Student: The target is a metal-dependent phosphohydrolase from Paenibacillus curdlanolyticus, possibly one domain of it, and the binder is an antibody Fv. Residues are numbered sequentially along each chain shown.

Target sequence: MIPLSTLTKAILIATEIHDGQTDKGGNPYILHPLRLLTKASTEDERIVAVLHDVLEDTSYRLQDLVTDGFSQSILDALTALTKLEGESYESFIVRIKQNELATKVKILDIADNMDISRIPTPSEQDIKRIEKYQQALRILYR

Starting antibody, heavy and light chains: VH: QVQLQESGPGLVAPSQSLSITCTVSGFSLMLRRVNWVRQPPGKGLEWLGMIGRIGVTFYNSALKSRLSISKDNSKSQVFLKMNSLHTDDTARYYCARSRKANMAYWGQGTTVTVSS VL: DIVLTQSPASLSASVGETVTITCRASGNIDHHLAWYQQKQGKSPQLLVYYKGKLADGVPSRFSGSGSGTQYSLKINSLQPDDFGSYYCQHNYNYPDTFGGGTKLEIK

Here is the predicted structure of the unmutated complex.
Amino acid sequence: MIPLSTLTKAILIATEIHDGQTDKGGNPYILHPLRLLTKASTEDERIVAVLHDVLEDTSYRLQDLVTDGFSQSILDALTALTKLEGESYESFIVRIKQNELATKVKILDIADNMDISRIPTPSEQDIKRIEKYQQALRILYR
Amino acid sequence: QVQLQESGPGLVAPSQSLSITCTVSGFSLMLRRVNWVRQPPGKGLEWLGMIGRIGVTFYNSALKSRLSISKDNSKSQVFLKMNSLHTDDTARYYCARSRKANMAYWGQGTTVTVSS
Amino acid sequence: DIVLTQSPASLSASVGETVTITCRASGNIDHHLAWYQQKQGKSPQLLVYYKGKLADGVPSRFSGSGSGTQYSLKINSLQPDDFGSYYCQHNYNYPDTFGGGTKLEIK
């Protein structure tokens, strides 16, 4: 039996975990990690990008990813990309910065969330959210 | 259609070994995790262990020394082996497939009686 | 290993009533708790999992709540089909142990 590629495994897991989840606009949430996957540069970045939210507010655990056979480098990046209970957004971004792979993926994540083409007339809330993201990018790019 | 079906020996003598086969269809064992659970007559559910996509296993701590879980991906089969049987091992044995880390799909179970 | 203590062990209720079953963990399980229903002679079925999410096809009269070490399953407006046994299970870290069960019987 020929084993599945690691990227194929990651896509299958992400689609299972995010099935039934919607974004604020009512679209399937899975579209977000898939957009990130298409913009990533390396295989490891693609795997981390598509899985980046599977540990966030889902039933999935780090030990589930271990039983799925992902490398320690990928597991470390996904752990870094998962916000801890009670962690401020700033502390989270500073922690992500310590992991090169997680940083690259978080930059893609923020860019997708800030895509101005999907915000034709920004509200006050949208501007505050964009400012938060811009501050995060200043940290991640330093 | 996701299906799981357990097949076991029915009756086994004490001190012998138990072998149960879980035959699955509608999914690939390379893609999904499978759990084993048992239920003694009139009692609650007891998690026995699991086998993951790449064959990693975890076991019930109290039974770990007597349990072995393995699989054959090409045959779509998962195997449970338990050594050194006691009459207390009499139970209905289930296999169950995970979805979103929880046991969403169950077999019908097979009853194993440990008696002389 | 994390031990789950489920209460009550049995419960009698009438159709239309609301019941609550509890599950206490010996350590923090951070919302990684699921509830299963088992009808007489049948295999268990997943009802509720992580932070009260409902499994596919489970009616909204079932709800899960809790955090840390204390969790509960609430069943509003009991239906005849709801009678049977209920089990909590954690999946915070292996081994993924079950609670002792609650038998829900028609009064």

Every structure here is computed, and each change in binding comes from how a structure prediction model scores the variant's interface; nothing is measured. The first candidate, built on the starting antibody as the reference, carries the light-chain substitution Y92I. In CDR-L3, Y92 only grazes the target's R61 and Q63. Is predicted binding impaired by Y92I?

Tutor: No, it's predicted to be preserved. I92 still makes slight contact with the target's R61 but no longer reaches Q63. The old tyrosine contributes little contact, which probably explains why losing its ring costs little. The reference stays as it is.

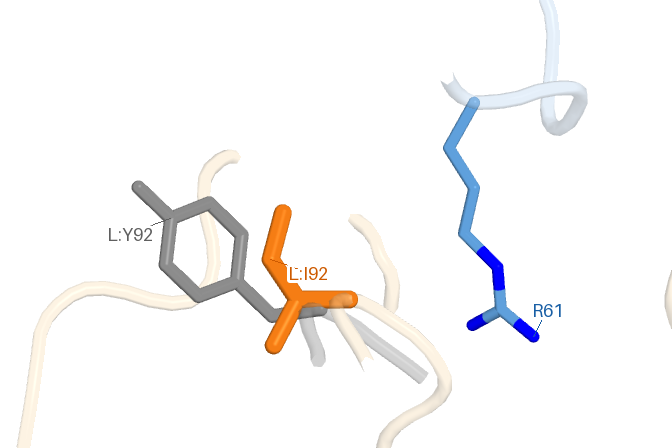
Light-chain Y92I, with the old side chain in gray, the new one in orange and the target's R61 in blue. Each close-up shows one of several predicted models, with close polar atoms joined by dashes; a bond that most other predictions lack is treated as absent in the text.

Student: Next is light-chain Y94L, also in CDR-L3. Y94 lies against the target's Q63 and hydrogen-bonds to it through its own backbone. What verdict would you give Y94L for binding the target?

Tutor: Neutral; predicted binding is flat. L94 keeps both the backbone hydrogen bond and the packing against the target's Q63. Leucine is still a sizeable apolar side chain, so it can plausibly cover Q63 without an aromatic ring. The reference is unchanged.

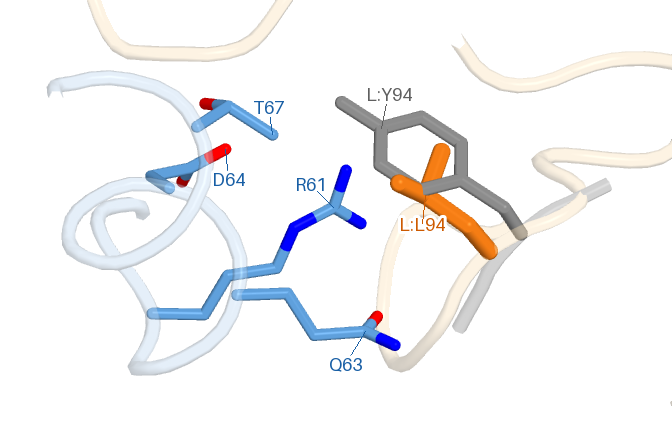
Light-chain Y94L beside the target's R61, Q63, D64 and T67.

Student: The next candidate has heavy-chain G52Y, in CDR-H2. G52 has no steady contact with the target. How does the G52Y variant bind the target compared with the reference?

Tutor: It is predicted to bind much more weakly, and the model can't place the complex with confidence, so there are no new contacts to read. A likely reason is size: tyrosine puts a bulky ring where glycine has no side chain at all. The candidate is dropped.

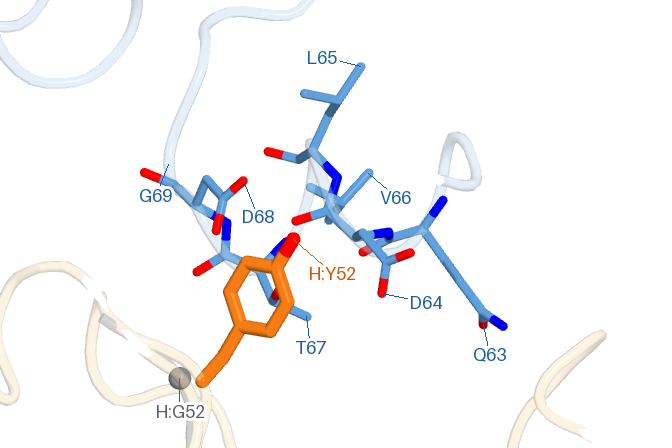
Heavy-chain G52Y laid onto the earlier design's pose, near the target's Q63, D64, L65, V66, T67, D68 and G69.

Student: Now two CDR-H1 substitutions together, heavy-chain L31V and R33L. L31 nestles against the target's L4 and L12, while R33 contacts the target's D64 and forms a salt bridge with it. Is predicted binding impaired by the pair?

Tutor: Yes, it's predicted to be impaired, and again the modelled pose is too uncertain to give reliable contacts. Leucine at 33 offers nothing polar to the target's acidic D64, which may be part of the loss. The two substitutions aren't separated, so neither can be blamed alone. The reference stays.

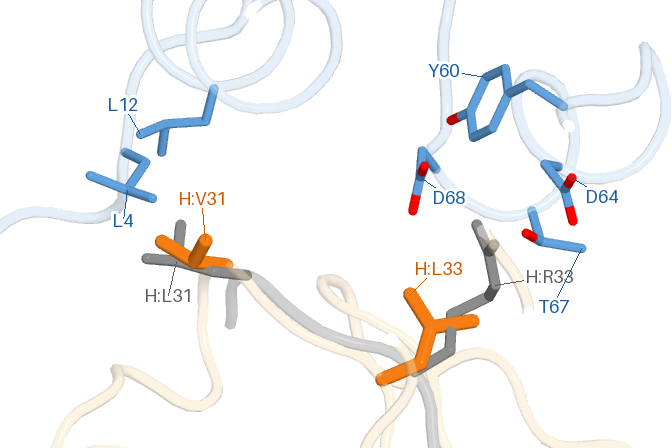
Heavy-chain L31V and R33L near the target's L4, L12, Y60, D64, T67 and D68.

Student: This candidate pairs light-chain Y94H with D96M, both in CDR-L3. Y94 has its backbone hydrogen bond and packing at the target's Q63, and D96 forms a salt bridge with the target's R61. What verdict would you give the pair?

Tutor: Unfavourable; predicted binding goes down by a large margin, with no dependable pose. Methionine has no charge with which to pair with the target's R61, which may contribute, but the share of each substitution is unknown. The reference is kept.

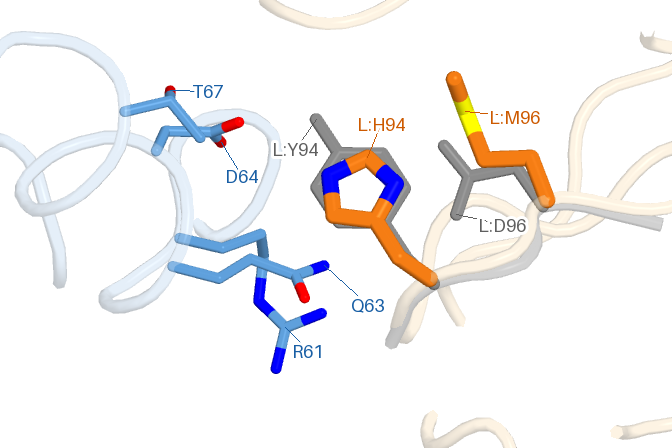
Light-chain Y94H and D96M near the target's R61, Q63, D64 and T67.

Student: Next come heavy-chain R33T and light-chain Y92W. R33 has its salt bridge to the target's D64, and Y92 has its marginal contact with R61 and Q63. How does this variant bind compared with the reference?

Tutor: It is predicted to bind far more weakly, and the model doesn't settle on a trustworthy pose. Threonine is polar but short and uncharged, so it probably can't replace arginine's reach towards the target's D64. Tryptophan at 92 could also be responsible; the pair doesn't tell us. The reference holds.

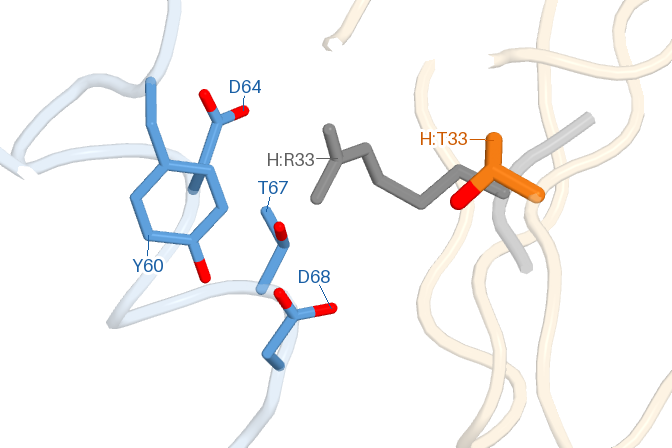
Heavy-chain R33T near the target's Y60, D64, T67 and D68.

Student: Two CDR-H3 substitutions follow, heavy-chain A101M and N102Q. A101 lightly touches the target's S59, Y60 and D64, and N102 lightly touches S59. Is predicted binding impaired?

Tutor: Not at all; it's predicted to be enhanced. M101 now packs against the target's Y60 and D64, while Q102 still makes only slight contact with S59. Methionine's longer apolar side chain probably covers more of the surface, though the pair was never split. Binding rises even though light-chain D96 loses its modelled salt bridge to the target's R61, so that bridge doesn't look indispensable. This candidate becomes the reference.

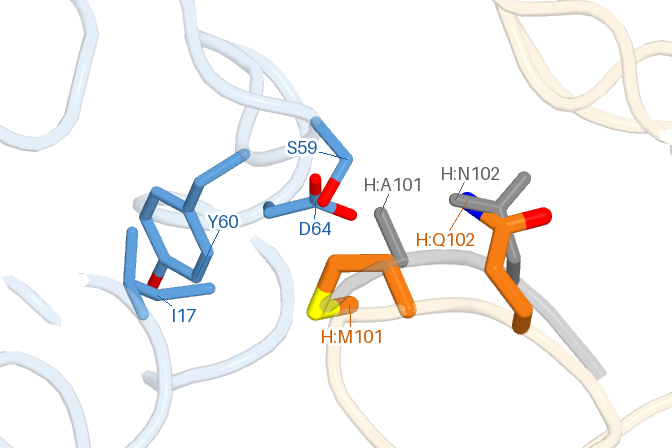
Heavy-chain A101M and N102Q near the target's I17, S59, Y60 and D64.

Student: On that new reference, the next candidate combines heavy-chain I54S, in CDR-H2, with light-chain Y94R. I54 packs on the target's D68, and Y94 on its Q63. What verdict would you give it?

Tutor: Unfavourable; predicted binding goes down. Yet the polar contacts increase: S54 hydrogen-bonds to the target's K9 and to the backbone of D68, and R94 gains a salt bridge with D64 and a hydrogen bond to T67. One possible cost is that R94 also sits close to the target's R61, and like charges repel. The two effects can't be separated, and the reference stays.

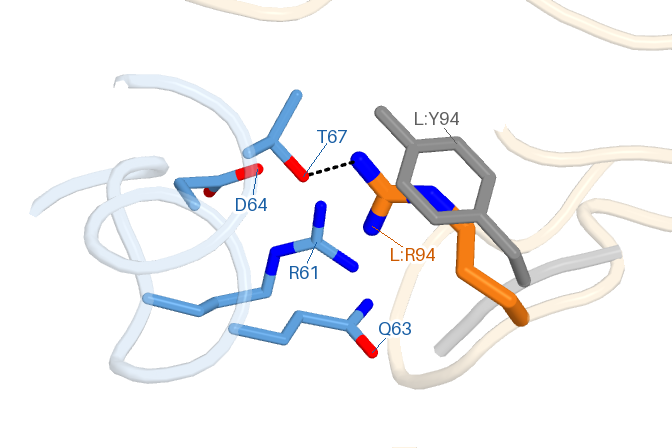
Light-chain Y94R near the target's R61, Q63, D64 and T67.

Student: Now heavy-chain V56T and F58H, both in CDR-H2. V56 and F58 each pack against the target's T67. How does this variant bind compared with the reference?

Tutor: It is predicted to bind more tightly. T56 still packs on the target's T67 and adds a hydrogen bond to its backbone, while H58 hydrogen-bonds to T67. Polar side chains probably suit a polar threonine better than purely apolar ones, though credit belongs to the pair. Both substitutions carry forward in the new reference.

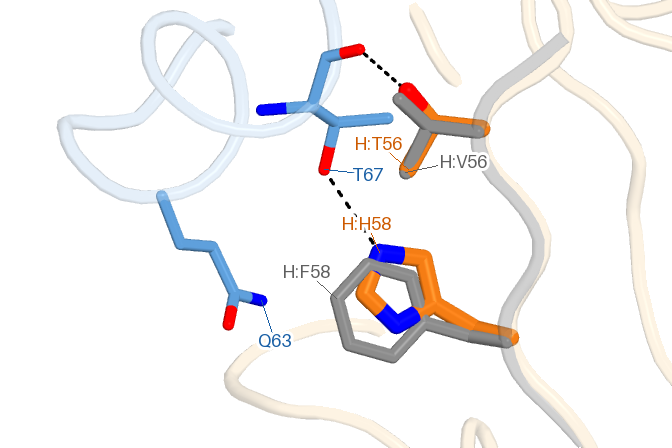
Heavy-chain V56T and F58H near the target's Q63 and T67.

Student: The next candidate has heavy-chain R99I, in CDR-H3, and light-chain H32D, in CDR-L1. R99 forms a salt bridge with the target's D19, and H32 packs on its S59 and R61. Is predicted binding impaired?

Tutor: No, it's predicted to be preserved. I99 rests against the target's E16 instead, and D32 keeps its contact with S59 while forming a salt bridge with R61. The new charge pairing at R61 may offset the one lost at D19. The reference doesn't change.

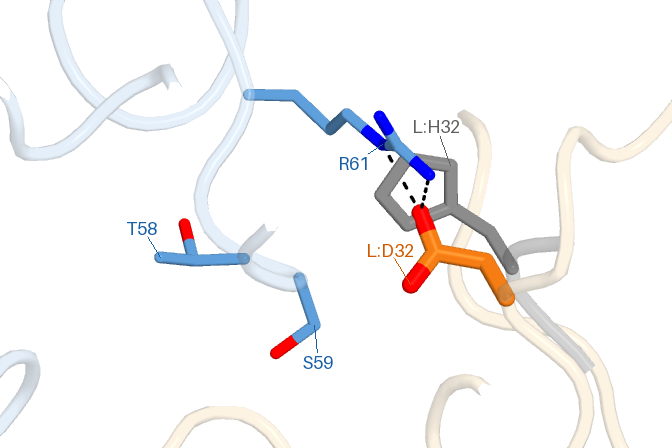
Light-chain H32D near the target's T58, S59 and R61.

Student: Next is heavy-chain I54V alone. I54 packs on the target's D68. What verdict would you give I54V?

Tutor: Neutral; predicted binding is flat. V54 packs on the target's D68 just as isoleucine does. The two side chains are similar in shape and both apolar, which probably explains the tie. The reference stays.

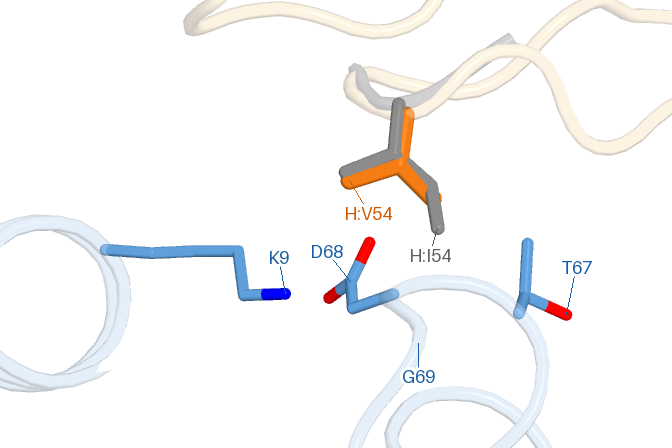
Heavy-chain I54V near the target's K9, T67, D68 and G69.

Student: Position 54 changes again in heavy-chain I54L, joined by light-chain Y50S in CDR-L2. I54 packs on the target's D68, and Y50 covers its D57, T58 and S59. How does this variant bind compared with the reference?

Tutor: It is predicted to bind far more weakly. L54 makes only faint contact with the target's K9, D68 and G69, and S50 only grazes D57 and S59. Serine is probably too small to replace tyrosine's broad contact, but leucine's weaker fit may matter too. The reference is retained.

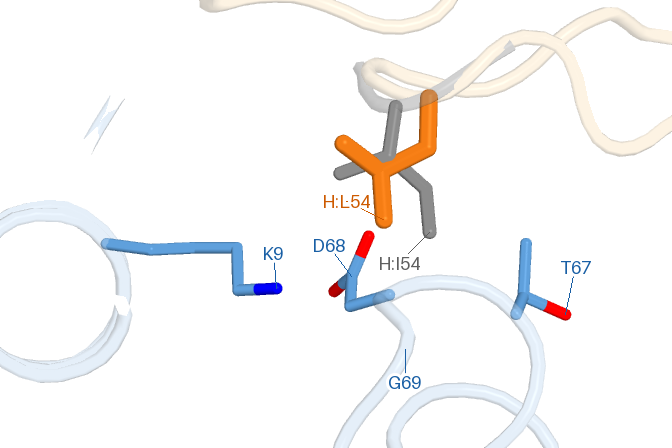
Heavy-chain I54L near the target's K9, T67, D68 and G69.

Student: Another pair: light-chain Y50G and Y94L. Y50 has its packing on the target's D57, T58 and S59, and Y94 packs on Q63. Is predicted binding impaired?

Tutor: Yes, it's predicted to be badly impaired. G50 scarcely meets the target's T58, whereas L94 keeps its packing and backbone hydrogen bond at Q63. Y94L alone is neutral on the starting antibody, so suspicion falls on glycine's missing side chain at 50. That remains an inference, because the reference has changed since then. It isn't replaced here.

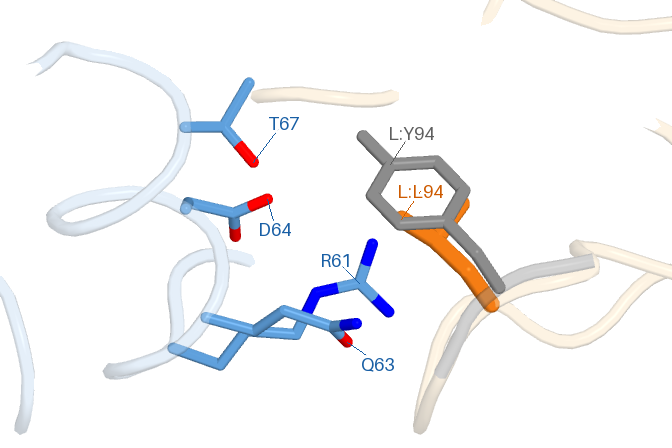
Light-chain Y94L near the target's R61, Q63, D64 and T67.

Student: Now heavy-chain R33Y alone. In the current reference, R33 forms salt bridges with the target's D64 and D68, packs on D64 and T67, and hydrogen-bonds to the backbone of D64. It also lies near the target's R61. What verdict would you give R33Y?

Tutor: Favourable; predicted binding goes up. Y33 packs on the target's T67 and D68 and hydrogen-bonds to D68. It gives up the salt bridges, but it also removes a positive charge from beside the target's R61, which may be why the exchange pays. As a single substitution, it earns the credit itself, and it joins the reference.

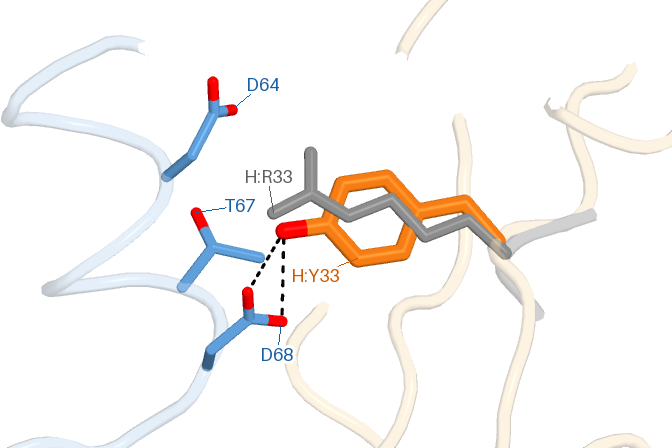
Heavy-chain R33Y near the target's D64, T67 and D68.

Student: The next candidate has light-chain Y49N, in the framework, and Y94G. Y49 has no steady target contact, while Y94 packs on the target's Q63 and hydrogen-bonds to it through its backbone. How does this variant bind compared with the reference?

Tutor: It is predicted to bind far more weakly, without a reliable pose. Glycine has no side chain to lay against the target's Q63, a plausible part of the loss, but Y49N may share the blame. The reference stands.

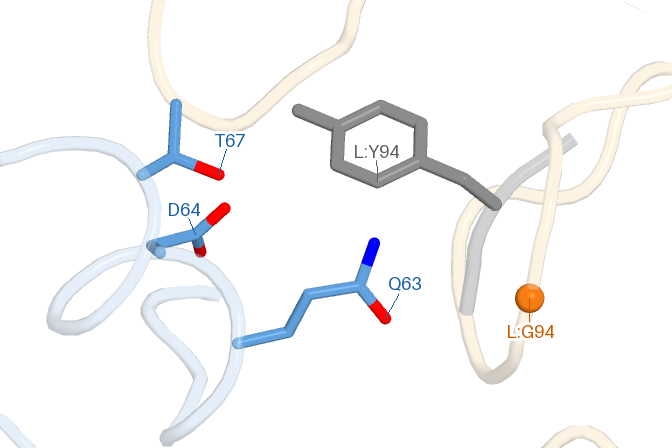
Light-chain Y94G near the target's Q63, D64 and T67.

Student: So which design is the overall best?

Tutor: The reference with heavy-chain R33Y, V56T, F58H, A101M and N102Q. It is predicted to bind far better than the starting antibody.

Final antibody, heavy and light chains: VH: QVQLQESGPGLVAPSQSLSITCTVSGFSLMLRYVNWVRQPPGKGLEWLGMIGRIGTTHYNSALKSRLSISKDNSKSQVFLKMNSLHTDDTARYYCARSRKMQMAYWGQGTTVTVSS VL: DIVLTQSPASLSASVGETVTITCRASGNIDHHLAWYQQKQGKSPQLLVYYKGKLADGVPSRFSGSGSGTQYSLKINSLQPDDFGSYYCQHNYNYPDTFGGGTKLEIK

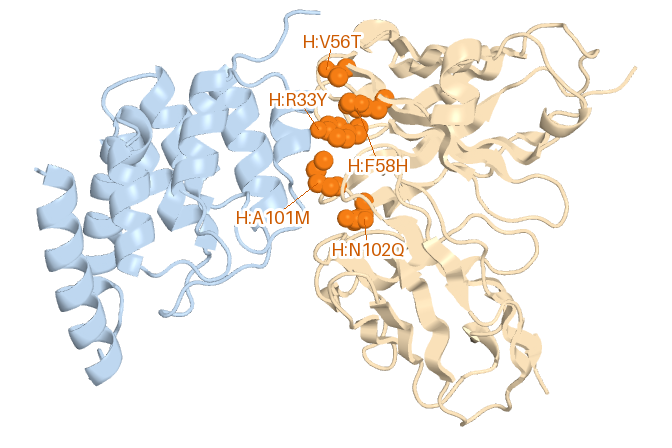
The whole final complex, with the target pale blue, the binder pale orange and the side chains that differ from the start shown as orange spheres.

Student: What does this target want from a binder?

Tutor: The predictions favor a heavy chain that meets the target's acidic and polar helix surface with matched side chains. At 33, a large aromatic residue with a polar group, tyrosine, does better than arginine; leucine and threonine appear only in losing pairs. At 54, a branched apolar residue, isoleucine or valine, suits the target's D68, while serine and leucine come with losses in pairs. At 56 and 58, threonine and histidine together suit T67, and at 101 a long apolar methionine seems useful, though it arrives with N102Q. Heavy-chain R32 and R53 form modelled salt bridges with the target's acids, E16 for both and also D68 for R53, and K100 holds E16, D19 and S59; none of these three is tested by substitution.

On the light chain, the predictions favor keeping a broad tyrosine at 50, over the target's D57, T58 and S59, since both small replacements fall in heavily losing pairs. Position 94 wants a side chain that covers Q63: tyrosine or leucine serves, while histidine, arginine and glycine all sit in losing pairs. Position 32 appears tolerant, as does 99 on the heavy chain, though they are changed only together. What to avoid is bulk at heavy-chain 52, and probably extra positive charge near the target's R61.